# Binder substitutions against a DUF488 protein

The target is a DUF488 domain-containing protein from Betaproteobacteria.

Target sequence: MSTVYTIGFTRKPAATFFGMLKQAGVKTVIDTRVNNISQLAGFSKREDLRYFLEAICNIDYVESKGLAPEKNILKRYQQKELTWEAYAAEYTNGLVRKNAERLVDQAIVDQGCLLCSEHFPHHCHRRLAAEYLQAHWGKTFEIRHLVDLE

Starting binder: SLADKAEEFFVKLERKAVEKYPSFKDMSDEEFDNALDELTNSPEFKKEFKDFFKKNGGGELTEEEYNELVGYGLYDSDDFDEQIEEFLEKRRQ

Predicted starting complex, target first:
């Protein structure tokens, strides 16, 4: 049984974020963010996040720019020029065109965690990326969204 | 930073959503969009956000500018702080 996790870094304390990853048994965080040099959460800047993941959790860190949304379609969604459905279709078509399943290592994605900024997965590209990879690798490849509900 | 402080208002918005819509996390995509639109169009939230932004050196916001900034923070918000910095840079020119 293979599992891919997803997580967002905003709207939760650092202790909760790293705790959720450890408790789930995540081996690698796969950063899908459009902007990963931001200090928005203090611990989320790429180099600091890599260090904290390795030092606190013994979790590896990799980037996957191929899973990030293109800025043009992202901005159109943020400005309500696209509905969620239209944005999701454009994002997914982008993954198809670049054969994104070949840009990530299935062995790394298994017990890996797709990272974006959003708290909930509803309207975040991390959900679409997970669903895309599942469609290519089979339904026995489970998706688990890590959300701090407790 | 101004983006960090603005994040607190989005946390508040999210808490209001959970209180108002007990099944918020289980909503359909369409219901989720409608709930966010309703909450961000709240005169109360608009006033708090605009007052906060003005107090922290961002100046007065038009309705269009408010909607632009909120959009960057609530709709797949990976680049929110970059967009806030660009917005402020434009105003200084």
């Amino acid at each position: 049984m293979s599992t891919v996790y997803t997580i967002g870094f905003t709207r939760k304390p650092a202790a909760t974020f790293f705790g959720m990853l450890k408790q789930a048994g995540v081996k690698t965080v796969i950063d899908t963010r459009v902007n990963n040099i931001s200090q928005l959460a203090g611990f989320s800047k790429r180099e600091d996040l890599r260090y904290f993941l390795e030092a606190i959790c013994n979790i590896d860190y990799v980037e996957s720019k191929g899973l990030a949304p293109e800025k043009n379609i992202l901005k159109r969604y943020q400005q309500k020029e696209l509905t969620w459905e239209a944005y999701a279709a454009e994002y997914t078509n982008g993954l198809v065109r670049k054969n994104a399943e070949r840009l990530v290592d299935q062995a790394i994605v298994d017990q890996g965690c797709l990272l974006c900024s959003e708290h909930f997965p509803h309207h975040c590209h991390r959900r679409l990326a997970a669903e895309y990879l599942q469609a290519h690798w089979g339904k026995t490849f489970e998706i688990r969204h890590l959300v701090d509900l407790e | 930073s101004l983006a960090d402080k603005a994040e607190e208002f989005f946390v508040k918005l999210e808490r209001k959503a959970v209180e108002k819509y007990p099944s918020f996390k289980d909503m359909s995509d369409e219901e989720f969009d409608n709930a966010l639109d309703e909450l961000t169009n709240s005169p109360e939230f608009k006033k708090e956000f605009k007052d906060f932004f003005k107090k922290n050196g961002g100046g007065e916001l038009t309705e269009e500018e408010y909607n632009e900034l909120v959009g960057y923070g609530l709709y797949d918000s990976d680049d929110f702080d970059e967009q806030i910095e660009e917005f402020l840079e434009k105003r200084r020119q």

Every structure and every effect on binding here is a computer's prediction, not a measurement.

## The loop at binder positions 75–79 and its surroundings

D37→E with D76→S is a large predicted loss for binding against our first baseline, the starting binder. The model can no longer place the binder confidently. In the baseline, helix 2's D37 forms a salt bridge with target K80, while the loop's D76 nestles against target L74, Y77 and C124 and hydrogen-bonds to Y87 and H125. Serine may be too short for that job, though we cannot separate the substitutions.

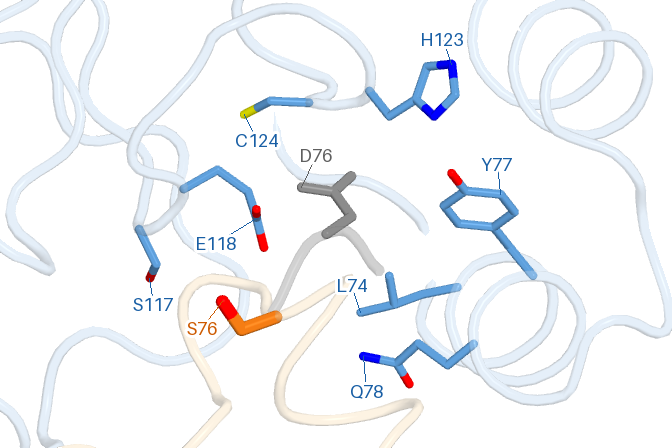
D76→S overlaid on the baseline pose near target L74, Y77, E118 and C124, with the old side chain gray, the new one orange and target residues blue. Only one of the repeated predictions is pictured each time, with dashes for its possible hydrogen bonds; the description keeps to bonds found in a majority of the models.

If we introduce E82→K, we expect much looser binding. From helix 5, E82 hydrogen-bonds to target N35 and pairs with target K71. Lysine would put positive against positive, which plausibly explains why no reliable complex emerges.

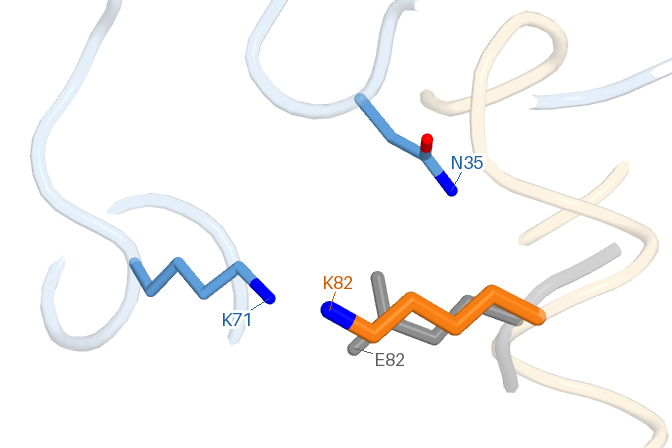
E82→K overlaid on the baseline pose, with target N35 and K71.

For E68→L with S77→G, the computed call is strongly unfavorable, and the binder's position becomes uncertain. Helix 4's E68 rests on target Q79, and S77 hydrogen-bonds to target E118. Glycine removes the hydroxyl and may loosen the loop, but leucine could share the blame.

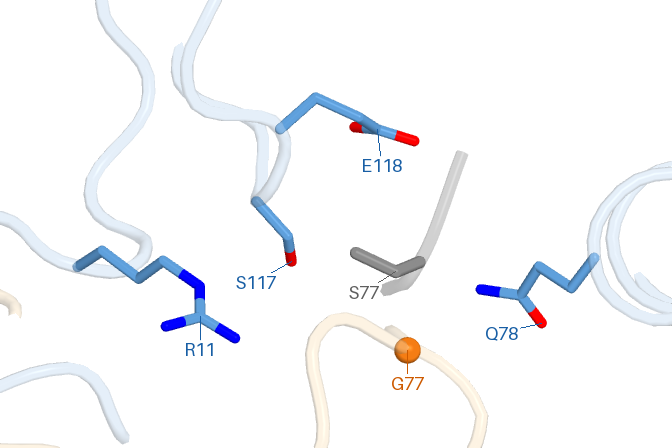
S77→G with target R11, Q78, S117 and E118.

The predicted verdict on N67→D is sharply reduced binding, with no dependable pose. N67, in helix 4, has no lasting contact with the target, so the contacts leave this unexplained.

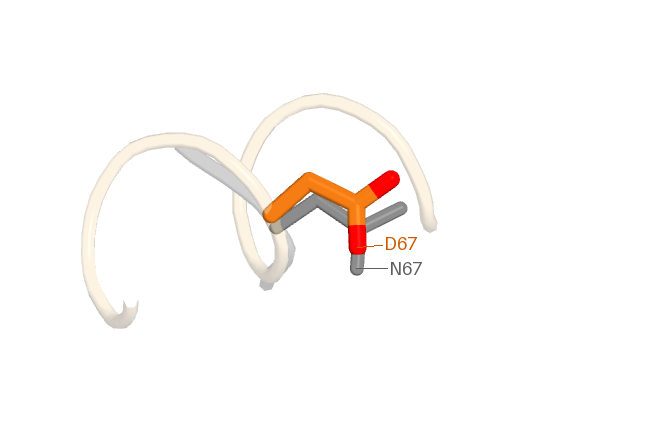
N67→D overlaid on the baseline pose, with no target residue near enough to draw.

## Around target Q39–L40 and H119–H123

Our calculations indicate that D4→E, F10→H and E14→A together strongly disfavor complex formation. All lie in helix 1. D4 and F10 only graze the target, whereas E14 hydrogen-bonds to target H119 and lies against F120. Alanine would give up that bond, but with no trustworthy structure, this is only a suspicion.

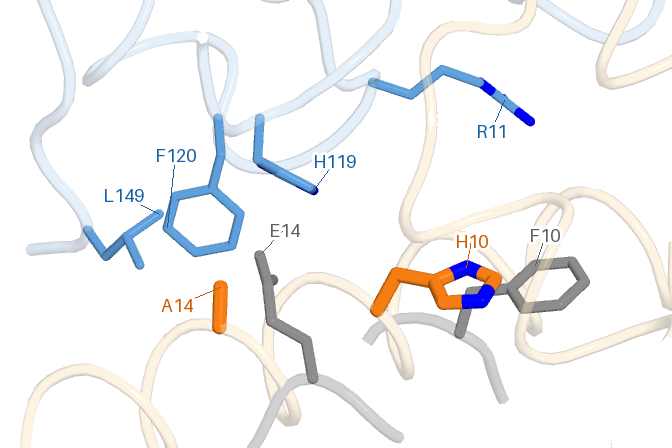
E14→A and F10→H with target R11, H119 and F120.

D81→E is a large computed loss for binding. Helix 5's D81 hydrogen-bonds to target N35 and S38, and with glutamate the model finds no convincing placement. The charge is the same, so the extra length probably spoils the fit.

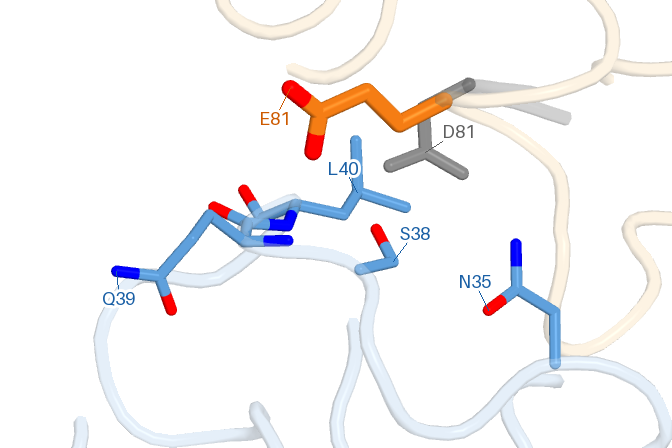
D81→E overlaid on the baseline pose, with target N35, S38, Q39 and L40.

With D4→E, F24→W and F32→Y, we expect tighter binding, and this design becomes the baseline. The longer E4 settles against target Q39 and L40. In the loop after helix 1, F24 touches only target F120, while W24 also covers P121, H122, H145 and V147. Helix 2's Y32 keeps target H122 and trades H123 for F120, which binder V18 now meets too. Broader packing is a likely reason, though no substitution earns the credit alone.

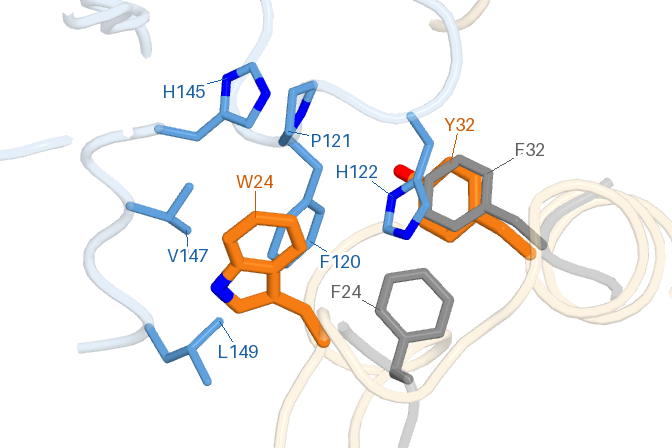
F24→W and F32→Y, with the old binder overlaid on the new pose, near target F120, P121, H122, H145 and V147.

## Target R11, Q78 and their neighbors

For D76→H with K90→W, the computed call is strongly unfavorable, with no credible docking. Helix 5's K90 sits near the like-charged target K75, while D76 holds its hydrogen bonds to target Y87 and H125. Both serine and histidine at 76 accompany a collapse, suggesting a site suited to a small carboxylate, although neither is tested alone.

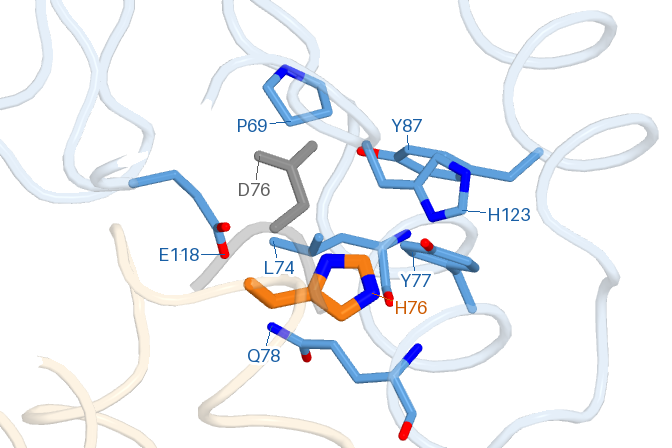
D76→H overlaid on the baseline pose, with target L74, Y77, Y87 and E118.

The predicted verdict on E8→D with Q83→N is improved binding, so we carry both forward. Helix 1's E8 has no stable partner, but D8 forms a salt bridge with target R11. In helix 5, position 83 merely shifts from brushing target K75 to brushing Q78. Binder V11 and R15 also engage the target's H119–F120 patch, while a few contacts go, including binder D37's bridge to target K80. The gains along helix 1 seem to outweigh the losses.

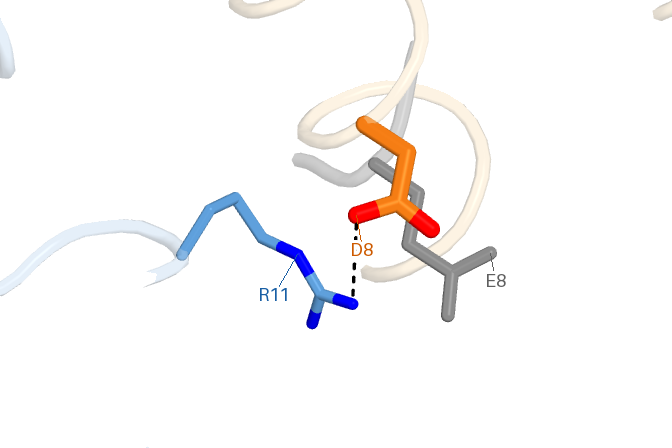
E8→D with target R11.

Our calculations indicate that Y75→R, D78→Q and D79→P together strongly disfavor the complex, leaving its arrangement unresolved. In the baseline loop, Y75 lies against target Y77, Q78 and K80, D78 hydrogen-bonds to target S117 and the V34 backbone, and D79 bonds to target Q78. Losing a ring and acidic groups while constraining the backbone could undo this network in several ways.

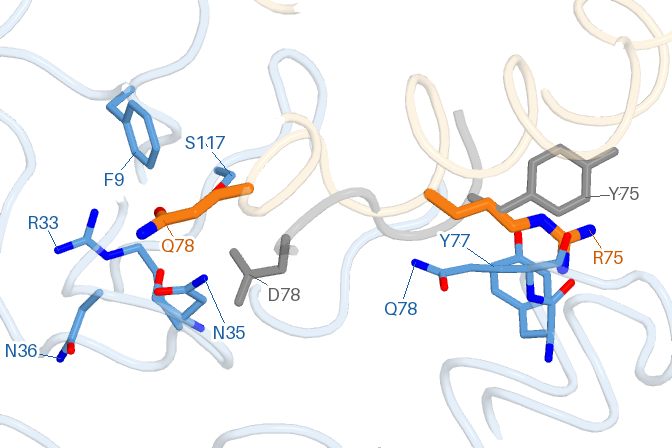
D78→Q and Y75→R overlaid on the baseline pose, with target R33, Y77, Q78 and S117.

Y32→W with G71→R is a large predicted loss for binding. The binder shifts, and W32 meets target F120 and H122 where Y32 meets H122 and H123. In helix 4, G71 only skims target Q78, but R71 presses against the like-charged target K80. Binder D8 loses target R11, although E7 and E14 pick it up. Repulsion, added bulk or both may be responsible.

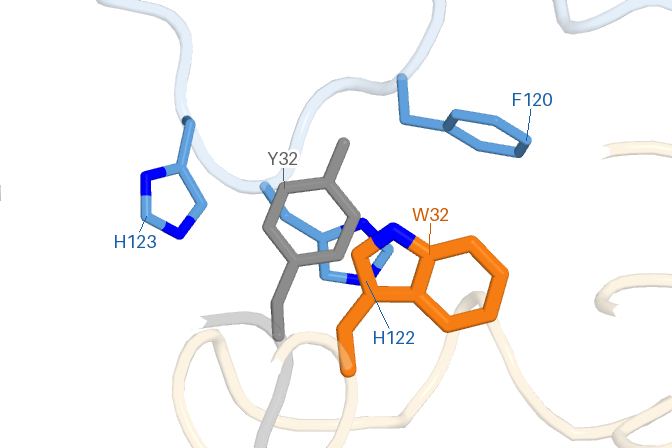
Y32→W with target F120, H122 and H123.

## Helix 1 and the edges of the interface

If we introduce E7→Q and K12→E, we expect tighter binding, and this becomes our baseline. Position 7 rests on target T10 either way. K12 has no regular partner, whereas E12 forms a salt bridge with target R11. That charge reversal is the likelier contributor, though it is not isolated.

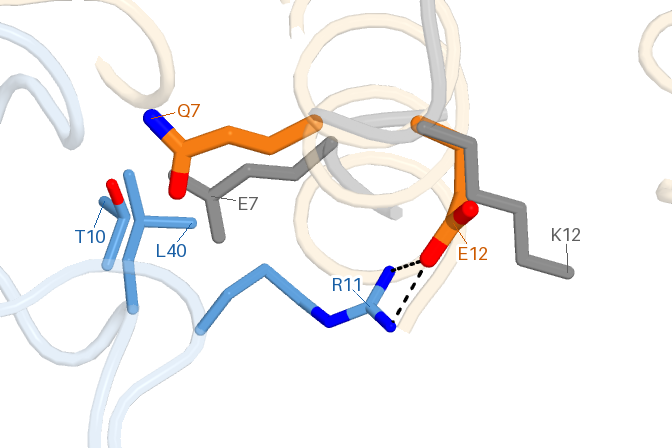
E7→Q and K12→E with target T10, R11 and L40.

For E14→Q, the computed call is favorable, and we keep it. In the baseline, E14 sits close to target E118, acid beside acid. Glutamine preserves the packing on target F120 and hydrogen-bonds to E118. Replacing repulsion with a bond apparently outweighs the hydrogen bonds lost from binder D76 to target Q78 and from binder S77 to E118.

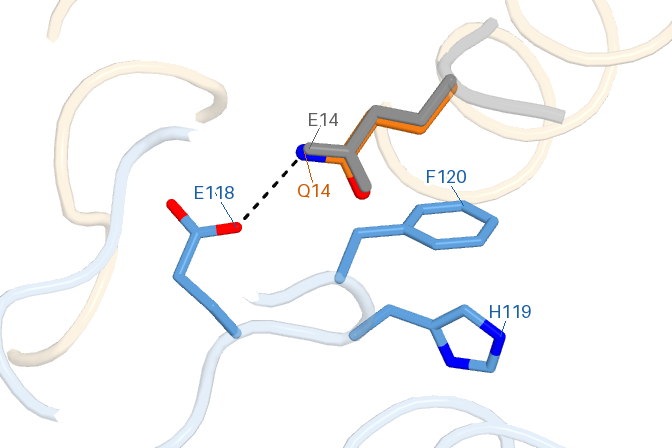
E14→Q with target E118, H119 and F120.

The predicted verdict on R15→I with N67→D is essentially unchanged binding, so the baseline stays. In helix 1, isoleucine keeps arginine's contact with target F120 but loses its hydrogen bond to H119, and binder D8 loses contacts with target R11. D67 gains a salt bridge with target K80, perhaps compensating. Its earlier poor showing therefore seems to depend on context.

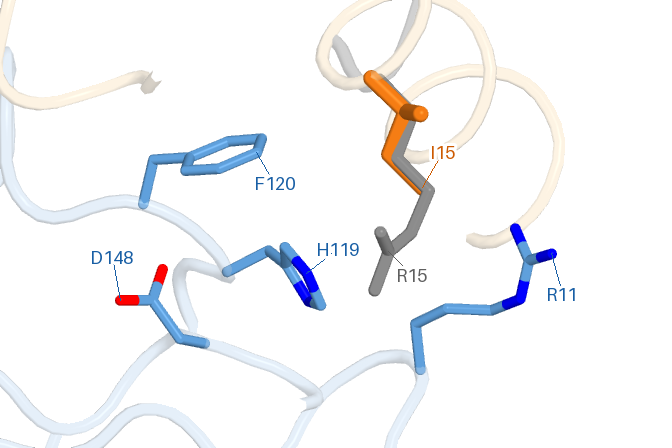
R15→I with target R11, H119, F120 and D148.

Our calculations indicate that K90→R is about neutral toward complex formation, and we leave it behind. Neither side chain makes lasting contact with the target, and the charge is conserved.

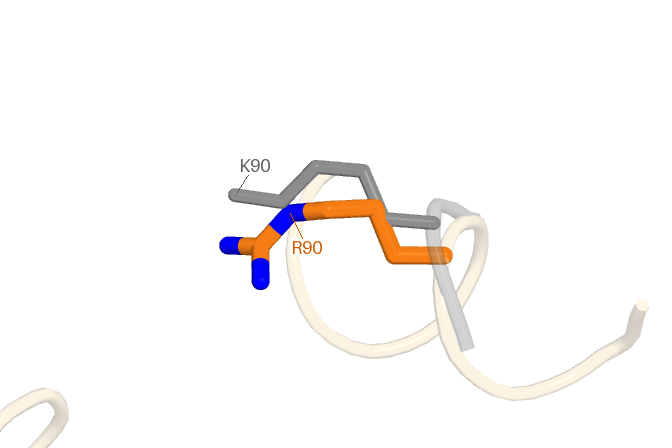
K90→R, with no target residue near enough to draw.

E12→T, Q14→I and D33→S together are a large predicted loss for binding. T12 gives up the salt bridge with target R11. I14 still touches target F120 but cannot hydrogen-bond to E118, and helix 2's S33 largely withdraws from target H123. Binder D81 also loses its bond to target N35. The missing polar contacts probably add up.

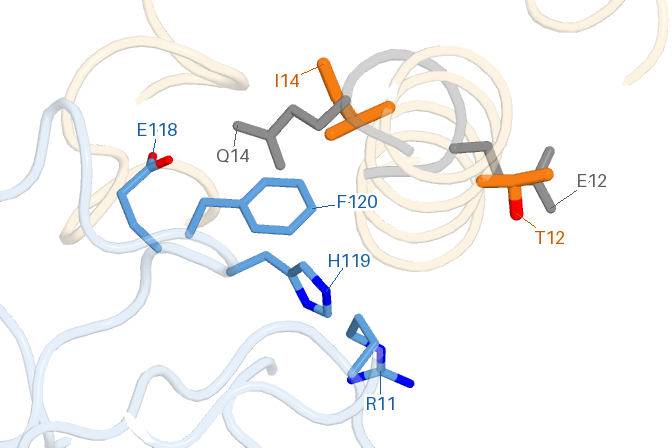
Q14→I and E12→T with target R11, E118, H119 and F120.

## What the target asks of a binder

The best design carries D4→E, E7→Q, E8→D, K12→E, E14→Q, F24→W, F32→Y and Q83→N. It is predicted to bind far better than the start, with a confidently modelled interface.

Final binder: SLAEKAQDFFVELQRKAVEKYPSWKDMSDEEYDNALDELTNSPEFKKEFKDFFKKNGGGELTEEEYNELVGYGLYDSDDFDENIEEFLEKRRQ

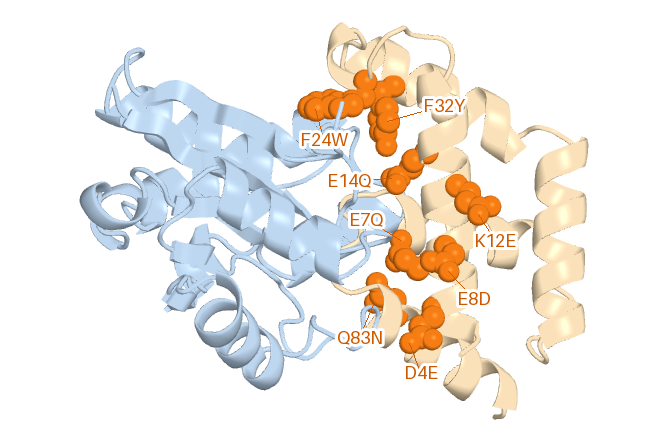
The final complex, with the target pale blue, the binder pale orange and side chains that differ from the start as orange spheres.

The predictions favor keeping the binder's loop at 75–79 intact, with an aromatic Y75, a small polar S77, and aspartates at 76 and 78 that hydrogen-bond to target Y87, H125 and S117. Beside it, they favor a short acid at 81 for target N35 and S38, and an acid at 82 for target K71. Binder D29 also pairs with target R127, though it is never varied.

Along helix 1, they favor acids at 8 and 12 around target R11, and a neutral hydrogen-bonding glutamine at 14 beside target E118. Tryptophan at 24 and tyrosine at 32 suit the target's F120–H123 stretch.

The predictions argue against lengthening 81 or making 82 positive. Less certainly, because other substitutions come along, they also discourage reworking the loop, a nonpolar residue at 14, tryptophan at 32, and arginine at 71 beside target K80.